# A Helical Minibinder Against a Thermoactinomyces Transcriptional Regulator

A surface of nonpolar helices edged with charged groups poses a double problem: a binder must cover the hydrocarbon closely without burying charges that have no partner. Such a site lay on a transcriptional regulator from an unclassified Thermoactinomyces, a protein containing an XRE-family helix-turn-helix domain.

The target, possibly one domain of the full protein: MEIFSERLRKLRELRGWTQKEVAEALHVDRKTVTGYESSGRTPRERDILVNLVKLFNTTSDYLFGITDDPSPRREQTMEEKLENDPYLQGILKQIESNRRFTEDKKKELRKQMIELYIQGLSDVD

The starting 75-residue minibinder: MKEEEEEEEEEKQFLKNFMKLAMRLERRFERRLKRIAESSPENSEEVRKLKRRILEKQEKFYERLRRIAEDYFSQ

Predicted complex (target, then binder):
Amino acid sequence: MEIFSERLRKLRELRGWTQKEVAEALHVDRKTVTGYESSGRTPRERDILVNLVKLFNTTSDYLFGITDDPSPRREQTMEEKLENDPYLQGILKQIESNRRFTEDKKKELRKQMIELYIQGLSDVD
Amino acid sequence: MKEEEEEEEEEKQFLKNFMKLAMRLERRFERRLKRIAESSPENSEEVRKLKRRILEKQEKFYERLRRIAEDYFSQ
């Protein structure tokens, strides 16, 4: 079992992501993520690796087995967690760009989405 | 006509992304409950209190999901 594959799978499952969702976040085919987790393939592009590190709030050193500590060099603030989730940011952008919503409606929907996200990340983990 | 099609596609895309995010976050509650069941089968009072707290947070999460959907589609 390749260390990269094992650690990627563990982080993904712990954070509630499917392989398909990871693939969509990275803009790759699902088979690519499956290959990372099953066959010891690693990202060939630096941008994919950087995005994986951000997505899972970890380090390349952890993923490649240089350290056993999965923690990022610095714990992300909640603001940073929000900014680094492409699904959340995509939804917030869709709300903001909706020409049929008043500014008050946009503001309230964005607030509710952020509160939903924070509730879903609650310390029950 | 073109405007209506763009509106339908916009709503469809929002719902798709919203449901994907919601399901991902929901899986976190399910994983926590599963870990408790696996690690603390004795169902002590402390375990029951912890389960109740998680279920209460899950219910509040569902309430907000419904509110967002209602607000998005109310015009």

All structures and binding effects described here are computational predictions, not measurements.

The binder's first helix crossed target Ile91, Tyr117 and Gly120, while its second lay along target Leu116. Each mutant was compared with the parent, the best design up to that point. Changes came in pairs, so their separate effects were usually uncertain.

## The second helix and its neighbours

With Arg64Pro + Gln75His, predicted affinity decreased sharply. Binder Arg64 had formed a salt bridge with target Glu115 and hydrogen bonds to Gln112 and Gln119, whereas Gln75 only grazed target Lys105. The mutant could not be placed reliably on the target. Proline lacks a backbone NH and may have disrupted the second helix.

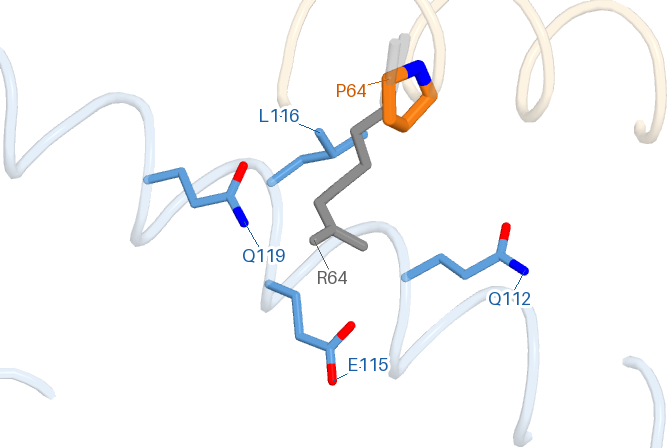
Arg64Pro near target Gln112, Glu115, Leu116 and Gln119, with the old side chain gray, the new one orange and the target's residues blue. Throughout, dashed lines are the polar contacts of just the one model drawn; the text follows the consensus of the predictions, so the two can differ.

Gln13Thr + Ile68Leu was inferior by the score. Binder Thr13 made firmer contact with target Gln94 than glutamine had. Ile68, however, had rested against target Gln112, Met113 and Leu116, and leucine no longer reached Leu116. Moving the side-chain branch outward may have spoiled a close fit.

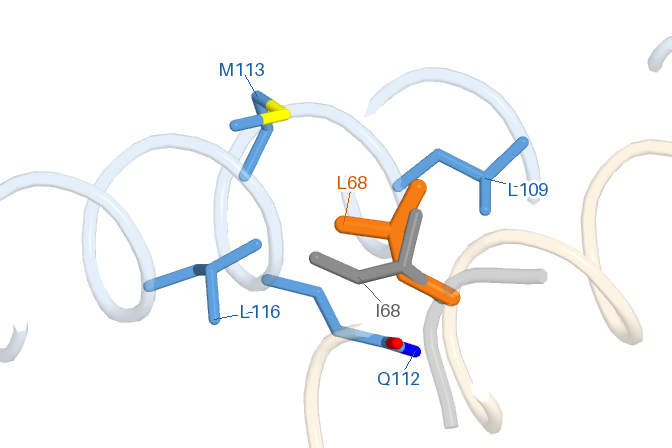
Ile68Leu beside target Leu109, Gln112, Met113 and Leu116.

The modelled interface deteriorated with Glu7Gln + Leu65Asn. Binder Gln7 still lay against target Arg100 but could not keep glutamate's salt bridge. Asn65 still touched target Leu116, now presenting a polar amide to hydrocarbon. Either mismatch could have accounted for the loss.

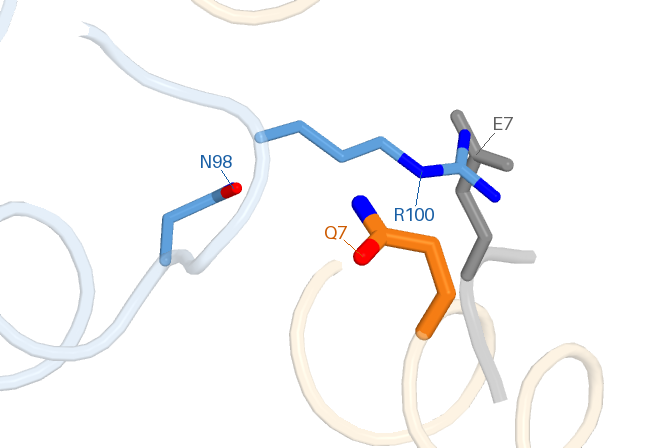
Glu7Gln near target Asn98 and Arg100.

## The nonpolar face of the first helix

For Phe14Tyr + Arg35Thr, predicted affinity was much lower. Binder Phe14 had contacted target Ile91 and Ile95; tyrosine kept Ile91 but traded Ile95 for Gln94. Thr35 lost arginine's salt bridge to target Asp125, and binder Leu25 came away from target Tyr117 and Gly120. The added hydroxyl may have been hard to accommodate, unsettling the packing farther along the helix.

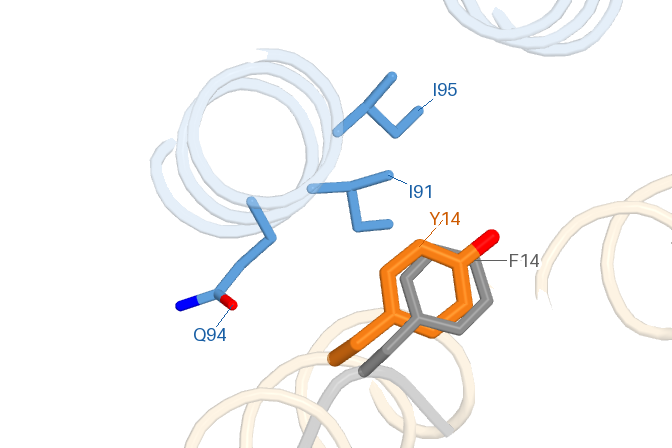
Phe14Tyr beside target Ile91, Gln94 and Ile95.

Leu21Phe + Tyr72Lys proved far inferior by the score. Binder Leu21 had nestled among target Leu88, Ile91 and Tyr117, and Tyr72 against target Phe101 and Leu109. No dependable binding geometry emerged. A bulky ring may have crowded the first patch, while lysine brought a charge to the second.

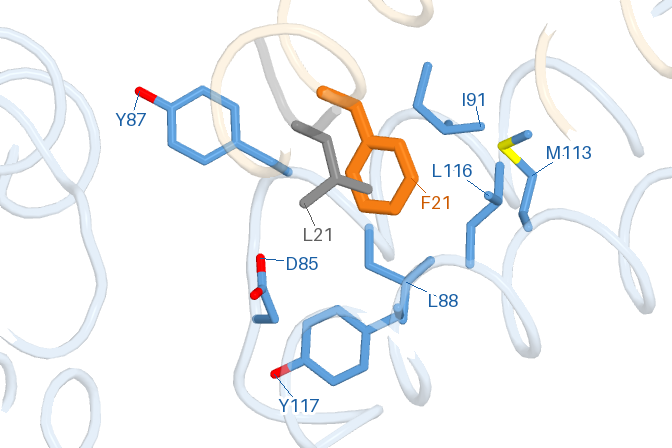
Leu21Phe among target residues including Leu88, Ile91, Met113 and Tyr117.

Leu21Ala + Phe29Leu also caused a large decrease in predicted affinity. Alanine removed most of the side chain that had met target Leu88, Ile91 and Tyr117, and leucine replaced the ring lying on target Gly120. The arrangement of the complex became uncertain, so the contacts could not show which change mattered.

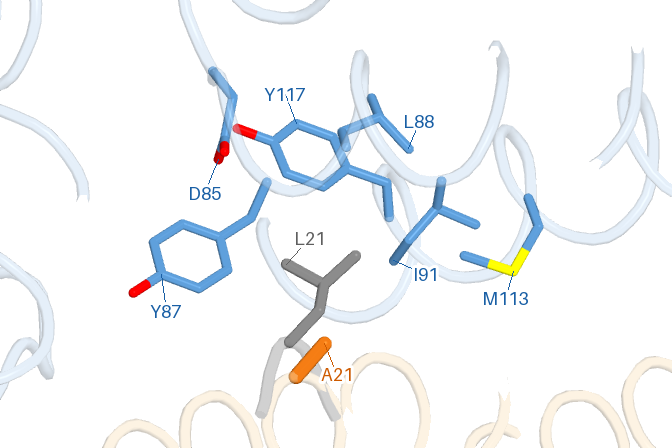
Leu21Ala, with the mutant laid onto the parent's pose, near target Leu88, Ile91 and Tyr117.

## The charged rim and adjoining packing

Glu10Asp + Arg27Gly left predicted affinity about the same. Binder position 10 was peripheral with either acid. Gly27 gave up arginine's salt bridge to target Glu21 and its hydrogen bond to the backbone of target Gly16. These bonds may have been worth little against competing water, or were offset by new packing of binder Phe18 and Leu25 on target Ile91 and Leu121, respectively.

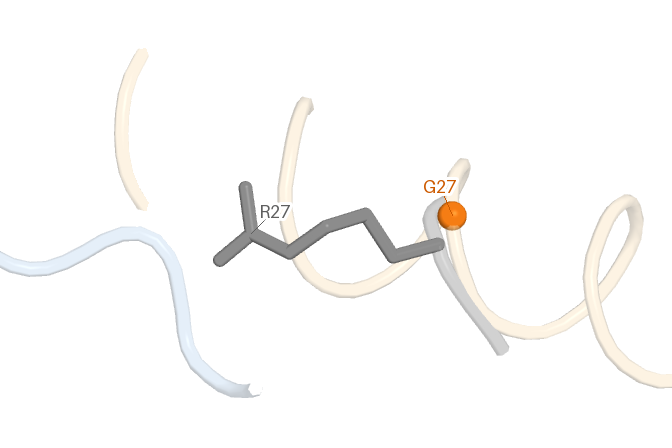
Arg27Gly, with the old binder laid onto the new pose and no target residue close enough to be drawn.

After Arg28Glu + Arg35Asn, the modelled interface was neither better nor worse. Binder Arg28 had contacted target Arg15 and Leu121 and hydrogen-bonded to the Gly120 backbone; glutamate merely brushed the surface. Asn35 lost the salt bridge to target Asp125, while binder Leu25 gained target Leu116 and Leu121. That bridge thus seemed dispensable, pointing to Phe14Tyr as the likelier problem in the earlier Arg35Thr mutant.

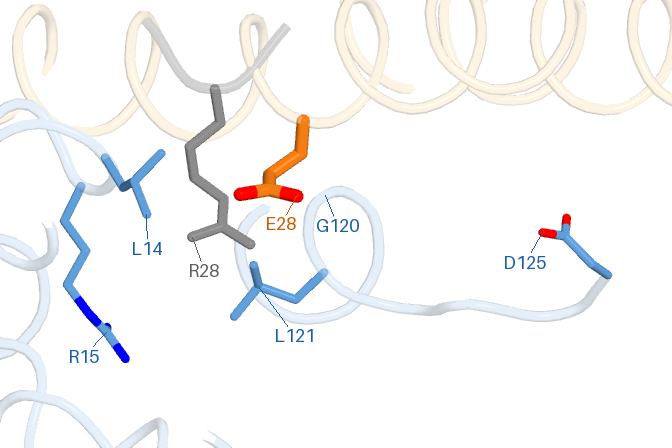
Arg28Glu near target Arg15, Gly120, Leu121 and Asp125.

The modelled interface deteriorated markedly with Phe29Leu + Arg64Glu. Binder Leu29 made no lasting contact where phenylalanine had covered target Gly120. Glu64 lost arginine's polar bonds and only skimmed target Leu116 and Gln119. Both mutants containing Phe29Leu had fared very poorly, suggesting that the ring helped to seat or shape the binder, although neither isolated its effect.

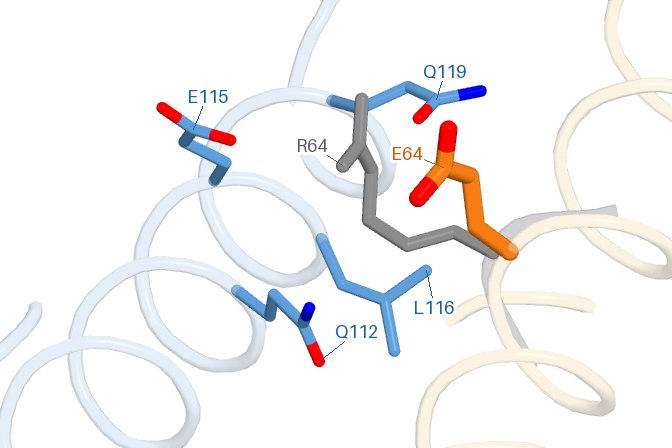
Arg64Glu beside target Gln112, Glu115, Leu116 and Gln119.

Predicted affinity decreased with Glu10Phe + Leu21Ile. Binder position 10 stayed marginal, probably leaving a nonpolar ring exposed. Ile21 kept leucine's partners and added target Tyr87 and Met113, but the second helix lost its packing on target Gly120 and Val124. More contacts at one position did not make a better overall fit.

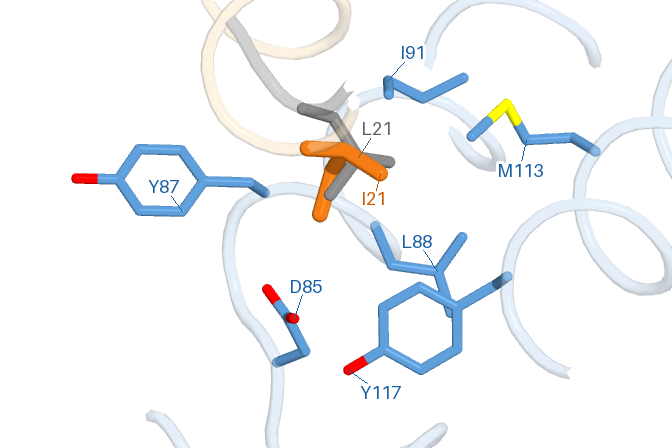
Leu21Ile among target Tyr87, Leu88, Ile91, Met113 and Tyr117.

## Around the target's C-terminal end

Arg31Lys + Lys57Val lowered predicted affinity. Binder Lys31 exchanged arginine's hydrogen bond to the backbone of target Glu13 for a salt bridge with the same residue. Val57 scarcely reached target Val124, against which lysine had packed. The shorter, branched side chain may have cost both reach and helix stability.

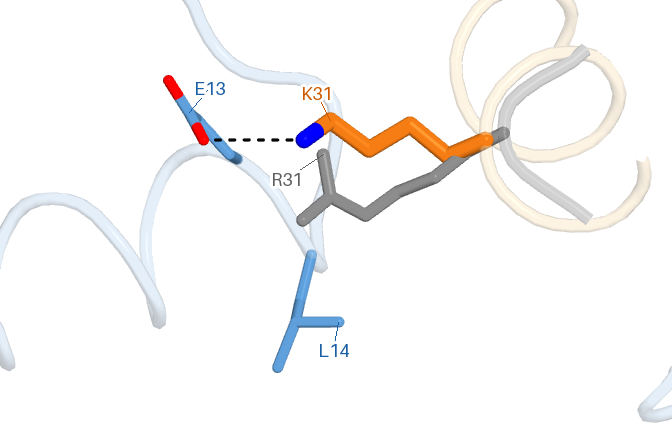
Arg31Lys near target Glu13 and Leu14.

By the score, Arg32Lys + Lys57Ile was inferior to the parent. Binder Arg32 had packed against target Val124 and hydrogen-bonded to its backbone; lysine hardly touched it. Ile57 also lost Val124. Conserving the charge at position 32 evidently did not conserve the contacts of the longer arginine.

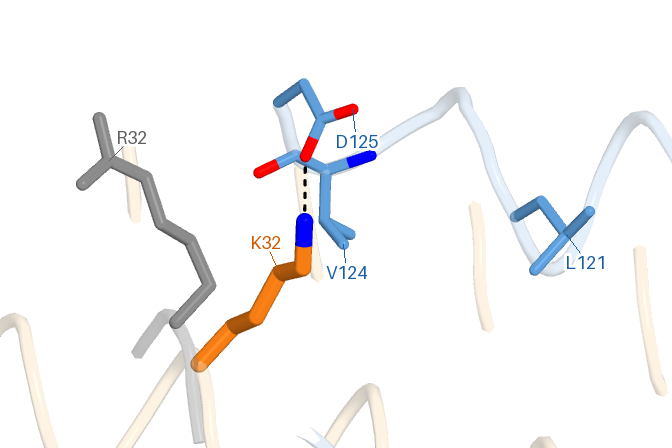
Arg32Lys beside target Leu121, Val124 and Asp125.

Leu25Ile + Gln75Leu made no appreciable difference to predicted affinity. Binder Ile25 stayed on target Gly120 and exchanged Tyr117 for Leu121, apparently an even trade of nonpolar partners. Leu75 lost only a glancing contact with target Lys105.

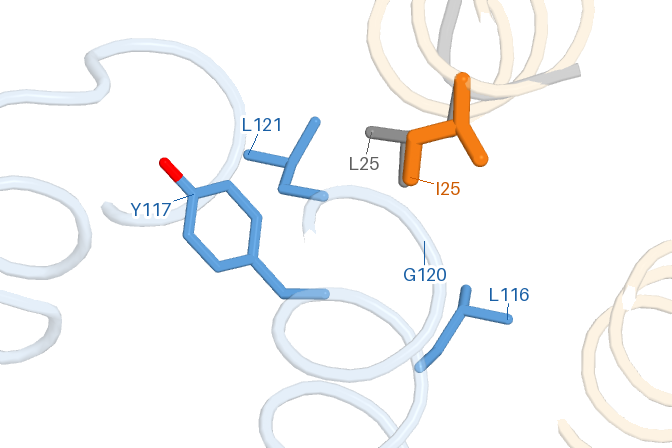
Leu25Ile near target Leu116, Tyr117, Gly120 and Leu121.

With Lys2Pro + Arg64Asp, predicted affinity increased, and this mutant became the parent. Binder position 2 had no stable target contact before or after, and proline is generally tolerated at the start of a helix. Asp64 surrendered arginine's polar bonds and barely met target Leu116. Meanwhile, binder Asp71 gained a hydrogen bond to target Gln112, and the Phe14 backbone gained one to target Gln94.

A small repositioning may have helped, but the contacts did not clearly explain the gain. Arg64 was evidently not essential, and negative charge alone could not account for the earlier Arg64Glu result.

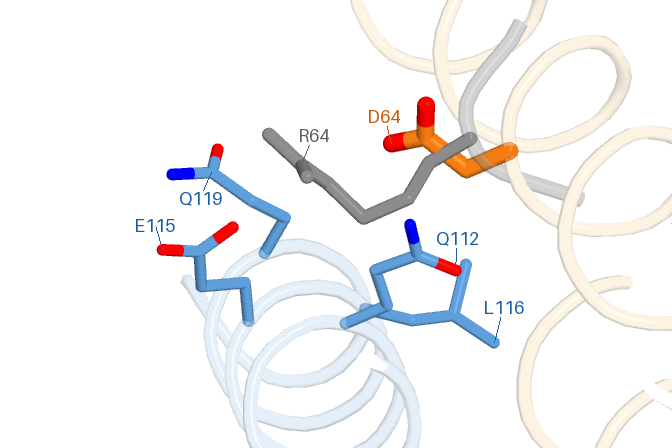
Arg64Asp beside target Gln112, Glu115, Leu116 and Gln119.

## The surface around target Ile91 and its flanks

Against this parent, Arg31Val + Tyr72Trp had lower predicted affinity. Binder Val31 kept contact with target Leu14 but lost target Glu13. Trp72 retained packing on target Ile95 and Phe101, yet lacked the hydrogen bonds that Tyr72 had made to target Asn98 and Arg100. The larger ring may have suited this partly polar corner less well.

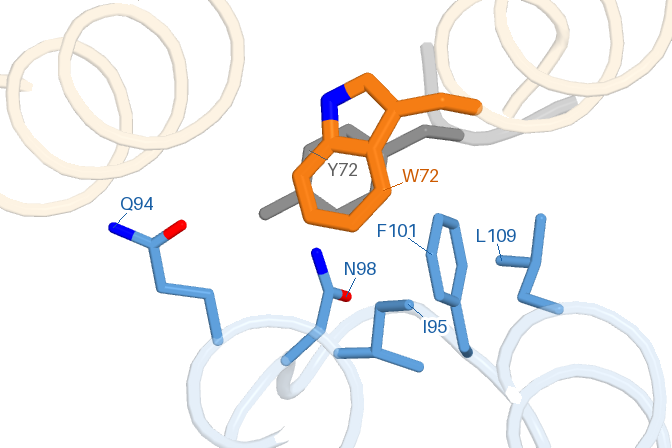
Tyr72Trp among target Gln94, Ile95, Asn98, Phe101 and Leu109.

The modelled interface improved with Asn17Leu + Leu21Ala, and both changes were carried forward. Binder Asn17 had touched target Ile91; leucine covered both Ile91 and Gly90, whose lack of a side chain lets hydrocarbon approach the helix closely. Ala21 relinquished target Leu88 and Ile91 but kept Tyr117. Binder Leu25 gained target Leu116, and Tyr72 gained target Leu109.

Adding bulk at position 17 while removing it a turn away may have let the helix settle better. Leu21Ala had fared very poorly alongside Phe29Leu in the starting design, so its value probably depended on the rest of the sequence.

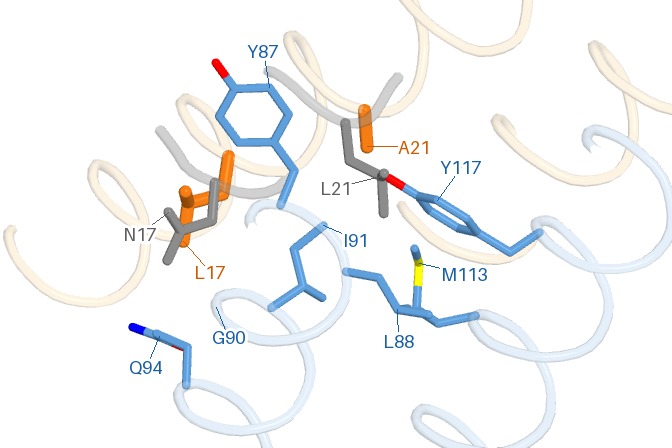
Asn17Leu + Leu21Ala near target Tyr87, Leu88, Gly90, Ile91 and Tyr117.

Glu7Trp + Lys57His was inferior to the new parent by the score. Binder Trp7 lay against target Arg100 without glutamate's salt bridge. His57 packed on target Gln119 and Val124, but its hydrogen bond went to the backbone of Gln119, where lysine's had gone to that of Val124. As with Glu7Gln, the missing charge pair was a plausible cause.

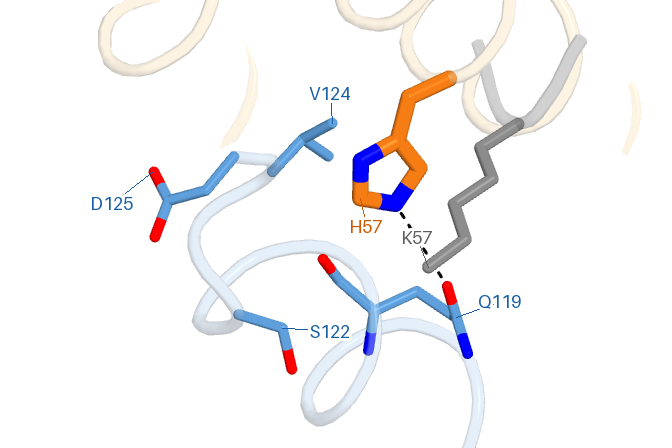
Lys57His beside target Gln119, Ser122, Val124 and Asp125.

## What the site asks of a binder

The best design combined Lys2Pro + Arg64Asp + Asn17Leu + Leu21Ala. Its predicted affinity was higher than that of the starting design, and its interface was modelled with confidence.

Its sequence: MPEEEEEEEEEKQFLKLFMKAAMRLERRFERRLKRIAESSPENSEEVRKLKRRILEKQEKFYEDLRRIAEDYFSQ

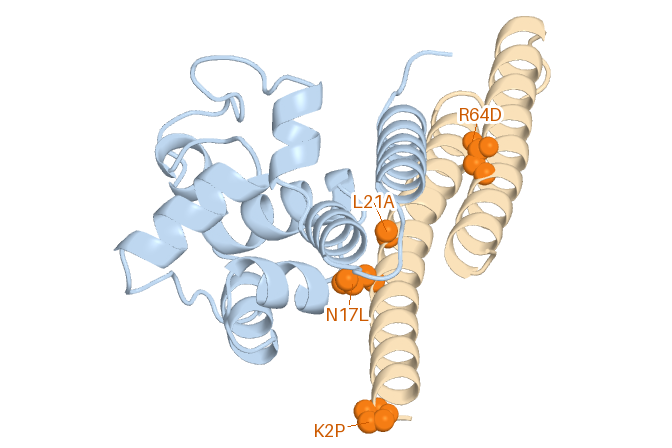
The final complex, with the target pale blue, the binder pale orange and the side chains that differ from the start shown as orange spheres.

The predictions favored a fitted nonpolar core. On the binder's first helix, Phe14 and Leu17 covered target Ile91, Phe18 met target Met113, and a small Ala21 faced target Tyr117 when paired with Leu17. Position 25 accepted leucine or isoleucine over target Gly120 and Leu121. On the second helix, Phe61, Leu65 and Ile68 gathered around target Leu116, while Tyr72 packed on target Phe101 and Leu109.

At the rim, the predictions favored an acid at binder position 7 facing target Arg100, and the long basic side chains of Arg31, Arg32 and Lys57, the latter two near target Val124 and Asp125. Arginines 27, 28, 35 and 64 could be replaced in some combinations without a predicted penalty.

The changes to avoid, with the caution that none was tested alone, were proline in the middle of a helix, added polarity at positions 14 and 65, phenylalanine or isoleucine at 21, leucine at 68, and replacement of Tyr72 or Phe29, even though Phe29 made no steady target contact in the final model. Overall, the predictions favored well-matched shape over additional bulk or additional salt bridges.